Side-chain swaps in a minibinder against ClpS

The target is the ATP-dependent Clp protease adapter protein ClpS from a Planctomycetota bacterium.

Target sequence: MTSDDPPTTDPSREEERESSVALEEQLDHLWKVIVWNDPVNLMTYVVYVIQRLFGYSIEKATKMMLEIHNDGKSIVKITEREKGERYIASLHSFGLQATMEKER

Starting binder sequence: MTLREALEEYLRVRKEMMEAVAEYKAVRAKKNAGEGGDAEELERELERIMRKIAKYFQKEFELEELIRELIAQL

Predicted starting complex, target first:
């Protein structure tokens, strides 16, 4: 008598793999909203706009402003494409230079 | 607080904030160059200075609101 069962996948590992794939697909829909340094903008104004648009603490907005000033840019939000597009429009309406790109 | 006093305090706060921003940049340059000792200590110093700058922005926004209200009372 021969036992010739086909290979089986551990159900626990298959659930873990499926959950990992679902997570990767969620990450694939995320976009970085990037504010660029612009030599005509004042540091105080940048902090104000970031707080107004994103509701961040003054400390978080200040850190982002320092990144913009010293590194040339800051990723101010990671979000879904459509919401990112609305943030870009809002940032442009305040006169800030902003773009978006896929996170991965 | 009078309008004149609020404006004088506003200017004082901005000067102190800009000095703190310059301090932040200097410490950041030291960290990036690997100078000035322990990198963890330099990072803690950057965080401390950033929080000081944030307090100045908060005070500046409060003074701007007060100044706006005082002007409206003229």
């Amino acid at each position: 008598m021969t036992s010739d069962d086909p290979p089986t996948t551990d159900p626990s590992r298959e659930e873990e793999r499926e959950s990992s794939v679902a997570l990767e697909e969620q990450l694939d829909h995320l976009w970085k909203v990037i504010v660029w340094n612009d030599p005509v903008n004042l540091m105080t104004y940048v902090v104000y706009v970031i707080q107004r648009l994103f509701g961040y603490s003054i400390e978080k907005a200040t850190k982002m402003m320092l990144e913009i000033h010293n590194d040339g840019k800051s990723i101010v939000k990671i979000t879904e494409r459509e919401k990112g597009e609305r943030y870009i429009a809002s940032l442009h309406s305040f006169g800030l230079q902003a773009t978006m790109e896929k996170e991965r | 607080m009078t309008l004149r006093e609020a404006l004088e305090e506003y200017l004082r706060v901005r000067k102190e904030m800009m000095e703190a921003v310059a301090e932040y940049k200097a410490v950041r340059a030291k960290k990036n160059a690997g100078e000035g000792g322990d990198a963890e200590e330099l990072e803690r110093e950057l965080e401390r200075i950033m929080r000081k700058i944030a307090k100045y922005f908060q005070k500046e926004f409060e003074l701007e609101e007060l100044i706006r209200e005082l002007i409206a009372q003229l």

Every structure and binding outcome here is computed rather than measured.

1. Problem: What's the likely effect of R28A+F57L+E64K on the starting binder, our first parent? Solution: Likely a loss in binding. In the parent, F57 on helix 2 nestles among target M43, T44, V47, I58, T62 and M65. Binder R28 on helix 1 forms a salt bridge with target D71, while binder E64 grazes target T44. The variant has no reliable pose, so its contacts are unknown, but a smaller leucine and a missing charge pair could both hurt. The parent stays.

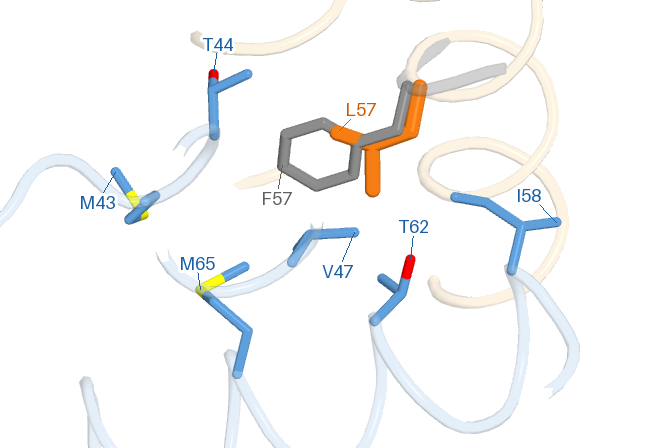
F57L overlaid on the parent's pose, with the old side chain gray, the new one orange, and target M43, T44, V47, I58, T62 and M65 blue. Only one of the repeated predictions is pictured each time, with dashes for its possible hydrogen bonds; the text follows the consensus of the predictions, so the two can differ.

2. Problem: If Y24I+K25L+R28T were adopted, would it be worth keeping? Solution: No, predicted binding declines sharply. The parent's Y24 rests on target L66, its K25 brushes target H69 and N70, and its R28 meets target N70 and D71. The variant cannot be placed with confidence. Its shorter, uncharged side chains may fail to reach this largely polar patch.

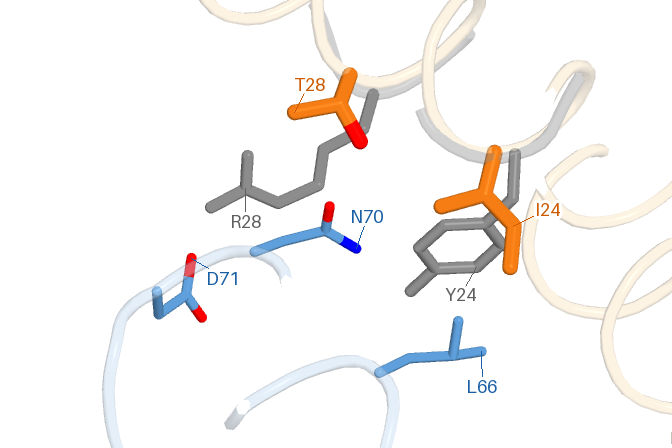
Y24I and R28T overlaid on the parent's pose, beside target L66, N70 and D71.

3. Problem: Would R28D+M50Y+F61Y make a stronger or weaker binder? Solution: Much weaker, in the prediction. Binder M50 lies against target E59, T62, K63 and L66, and binder F61 against target T44, V47, Y48 and I58. No dependable pose emerges. Aspartate could repel target D71, and a rigid tyrosine may fit poorly where methionine bends, but this step cannot separate the swaps.

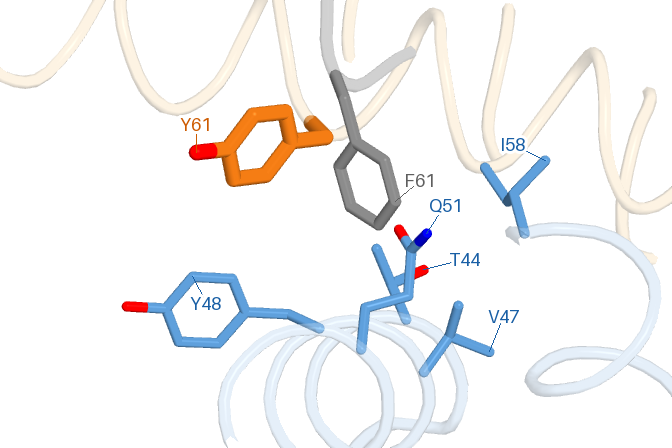
F61Y with target T44, V47, Y48, Q51 and I58.

4. Problem: What should we expect from M50H+I53A+F61W? Solution: Likely a large loss in binding. The parent's M50 and I53 together cover target T62 and L66. Polar histidine and tiny alanine would plausibly thin that hydrophobic cover, while tryptophan demands more room at binder position 61. With the variant's placement uncertain, these remain inferences.

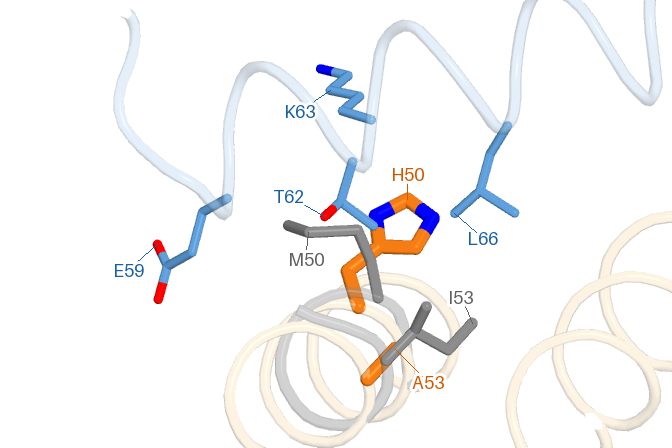
M50H and I53A overlaid on the parent's pose, against target E59, T62, K63 and L66.

5. Problem: Would R28Y+A54M be worth keeping for binding purposes? Solution: No, modelled binding declines. Binder A54 touches target I58, E59 and T62 with a side chain of just one methyl group, which suggests little space for methionine. Tyrosine at binder position 28 also cannot form the salt bridge to target D71. The new contacts are unresolved.

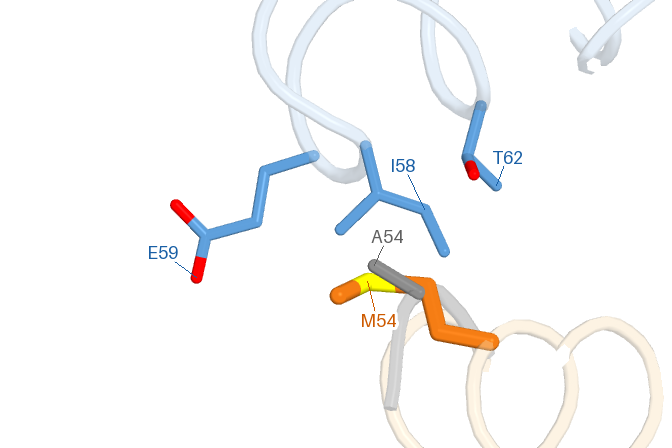
A54M beside target I58, E59 and T62.

6. Problem: With K25L+E60K, would you call the binder stronger or weaker? Solution: Far weaker, as computed. Binder E60 lies against target T44 and hydrogen-bonds to it, whereas binder K25 only skims the target. Lysine reverses the charge at position 60, and its side chain cannot accept a hydrogen bond as glutamate does. That is a reasonable suspect, although there is no trustworthy pose to check.

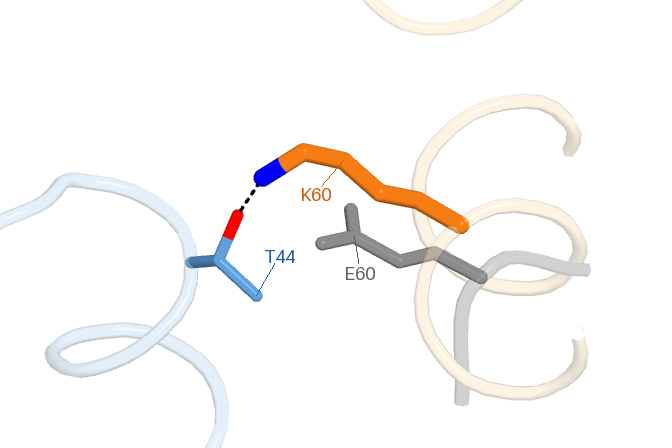
E60K next to target T44.

7. Problem: What's the likely effect of K25P+R51I+I53F? Solution: Likely a steep drop in binding. The parent's R51 leans on target E59, and its I53 on target T62 and L66. The variant finds no settled position, and each swap offers a possible cause. Proline tends to disrupt a helix, isoleucine removes a positive charge beside a glutamate, and phenylalanine may crowd the interface.

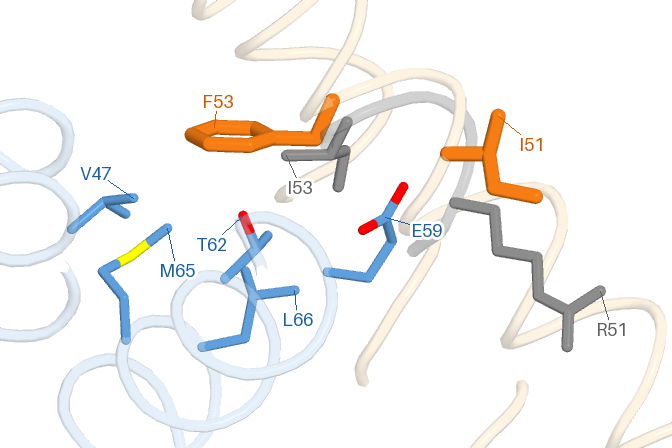
I53F and R51I with target V47, E59, T62, M65 and L66.

8. Problem: If K25I+R51A were adopted, would it earn its place? Solution: No, predicted binding falls a long way. Binder K25 makes only glancing contact with target H69 and N70, and binder R51 touches just target E59. These modest contacts do not readily explain so large a loss, and the variant gives no reliable ones. Removing two positive charges may matter against an acidic target.

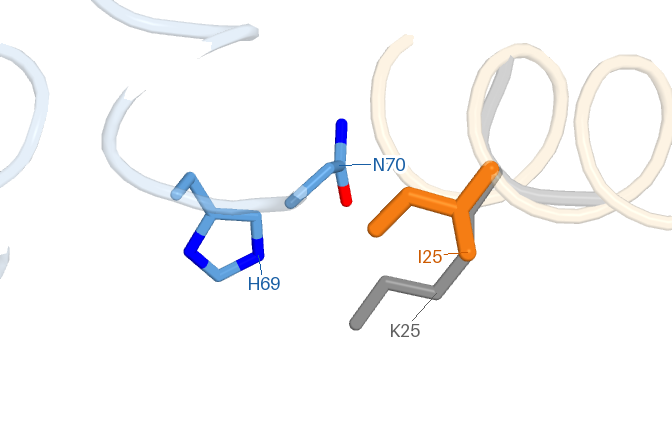
K25I overlaid on the parent's pose, near target H69 and N70.

9. Problem: Does Y24F+E60S+E64Q give a stronger or weaker binder? Solution: Much weaker, by prediction. Phenylalanine preserves the ring that binder Y24 sets against target L66, though it drops the hydroxyl. Serine may be too short to reproduce the hydrogen bond from binder E60 to target T44, and glutamine removes a nearby charge. The pose is uncertain, and no swap can be singled out.

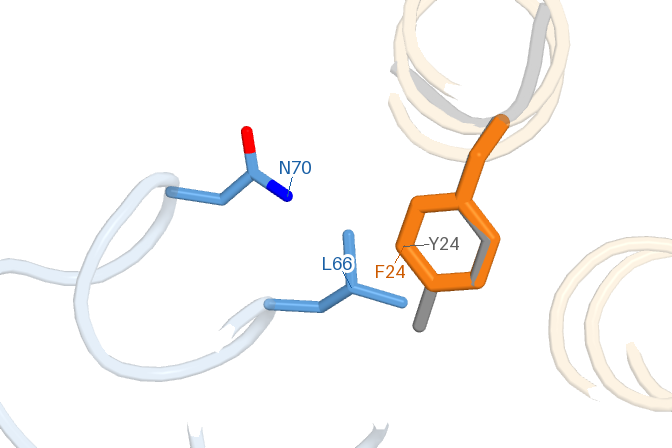
Y24F overlaid on the parent's pose, with target L66 and N70.

10. Problem: What is R28Y+A54Y likely to do? Solution: Likely cause a large loss in binding. The design differs from that of step 5 only at binder position 54, where tyrosine fares worse than methionine. Neither variant has a dependable pose, but the comparison suggests that a rigid ring is harder than a flexible chain to accommodate against target I58, E59 and T62.

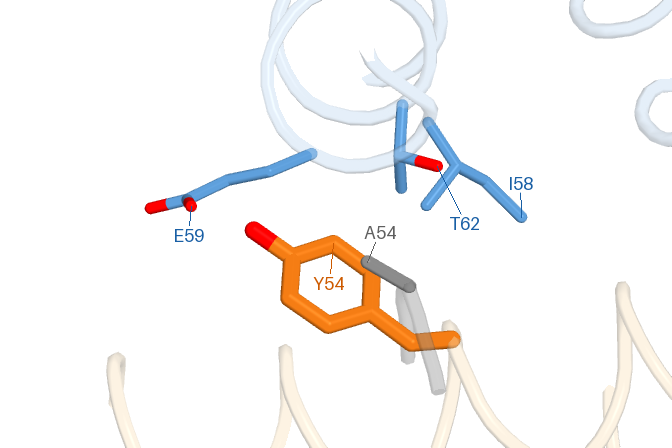
A54Y beside target I58, E59 and T62.

11. Problem: Would you keep R51F+E60A? Solution: No, computed binding declines heavily. Phenylalanine offers no charge to complement target E59, which the parent's R51 touches, and alanine's side chain cannot hydrogen-bond to target T44. The new contacts cannot be trusted. As in steps 6 and 9, losing binder E60 accompanies a large setback, always alongside other swaps.

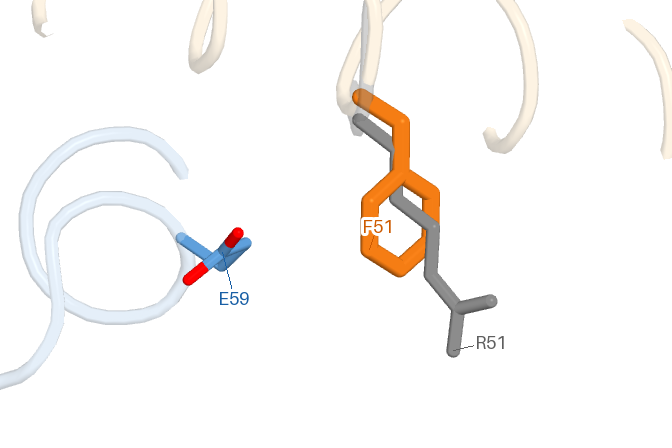
R51F next to target E59.

12. Problem: If A54G+E64N were made, would the binder be stronger or weaker? Solution: Far weaker, as modelled, and without a clear pose. Glycine removes the methyl group facing target I58, E59 and T62, and it tends to loosen helices, so position 54 may have a minimum size as well as a maximum. Asparagine, replacing a glutamate that brushes target T44, could contribute too.

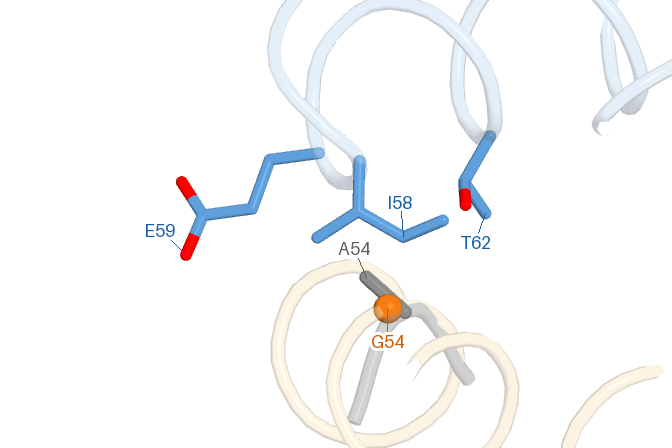
A54G overlaid on the parent's pose, facing target I58, E59 and T62.

13. Problem: What's the likely effect of R14L+K25H+M50T? Solution: Likely a loss in binding. Leucine cannot supply the hydrogen bond from binder R14 to target T44, and threonine probably cannot span target E59, T62, K63 and L66 as binder M50 does. Histidine replaces a marginal contact. The variant's placement is unreliable, and the starting design is still the parent.

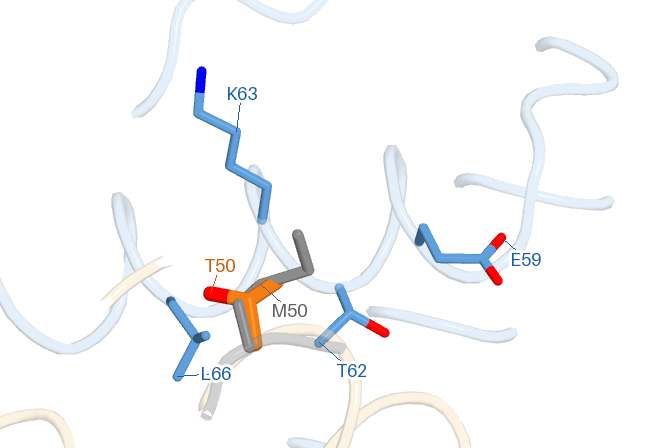
M50T among target E59, T62, K63 and L66.

14. Problem: If F61I+E64M were adopted, would it be worth keeping? Solution: Yes, predicted binding improves greatly, and this becomes the parent. Where binder F61 meets target T44, V47, Y48 and I58, I61 meets only Y48, and binder M64 has no steady target contact. Elsewhere, binder E47 gains a salt bridge with target K63, while binder F57 loses touch with target I58. Perhaps a smaller side chain and one less charge let helix 2 settle better. The local contacts alone do not explain the gain, and neither swap can claim it individually.

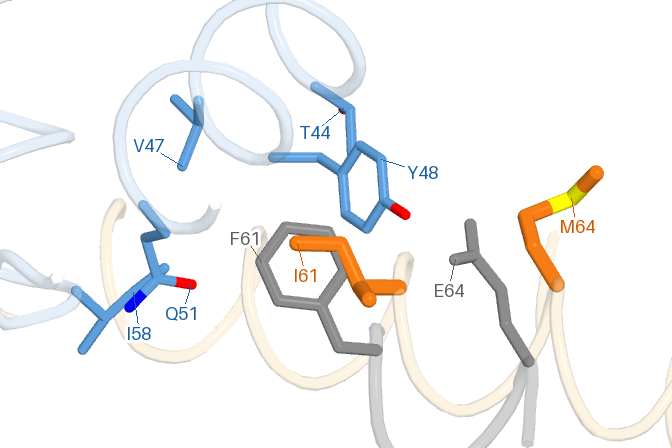
F61I and E64M with target T44, V47, Y48, Q51 and I58.

15. Problem: Would E47D+A54S+E60M make this parent stronger or weaker? Solution: Much weaker, in the prediction, so the parent stays. Aspartate keeps the charge of binder E47 but may fall short of target K63. Serine brings a hydroxyl into the close fit against target I58, E59 and T62, and methionine gives up the carboxylate that bonds to target T44. No convincing pose distinguishes these possibilities.

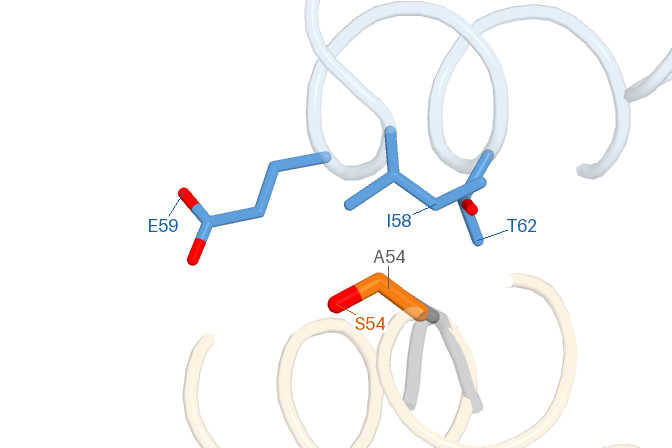
A54S beside target I58, E59 and T62.

16. Problem: What should we expect from L7I+E45R+E65L? Solution: Likely a gain in binding, and the swaps are kept. None of the old residues touches the target steadily, and among the new ones only L65 grazes target Y48. Contacts appear elsewhere, however: binder M17 with target M43, binder V21 with target L66, and binder M64 with target T44. The benefit may be indirect, through helix packing or a less negative binder.

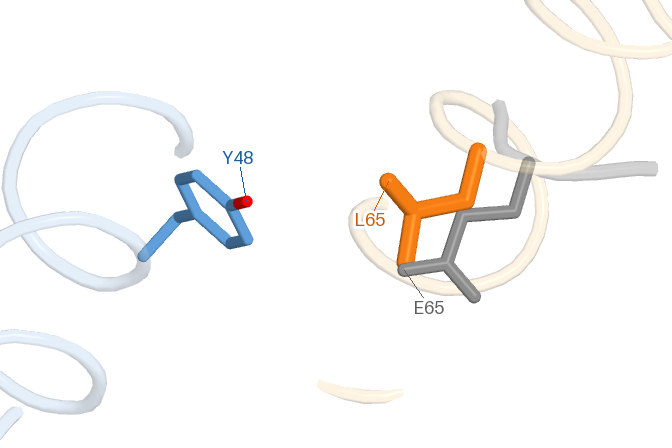
E65L near target Y48.

The best design overall carries F61I+E64M and L7I+E45R+E65L. It has a confidently modelled interface and is predicted to bind far better than the start.

Final binder sequence: MTLREAIEEYLRVRKEMMEAVAEYKAVRAKKNAGEGGDAEELERRLERIMRKIAKYFQKEIELMLLIRELIAQL

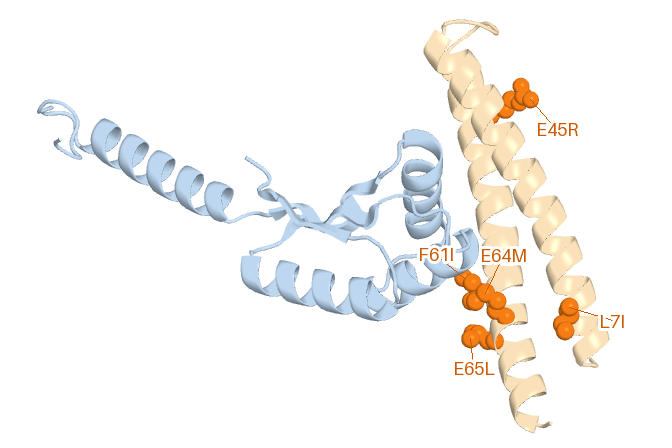
The final complex, with the target pale blue, the binder pale orange, and the side chains that differ from the start as orange spheres.

What does this target want from a binder? The predictions favor a hydrophobic center. On helix 2, binder M50 and I53 cover target T62 and L66, a small A54 fits against target I58, E59 and T62, and an aromatic F57 reaches target M43, T44, V47, T62 and M65. From helix 1, binder M17, M18, V21 and Y24 between them cover target M43 and L66.

Around that center, the favored design pairs binder R28 with target D71 and binder E47 with target K63 by charge, and binder E60 with target T44 by a hydrogen bond. Near target T44 and Y48, the predictions favor nonpolar, nonaromatic side chains at binder positions 61, 64 and 65. They disfavor designs that resize the binder's A54, replace its R28 or E60, disturb its hydrophobic center, or remove the positive charges at its K25 and R51. Because every step combines swaps, these preferences are inferences from groups of changes.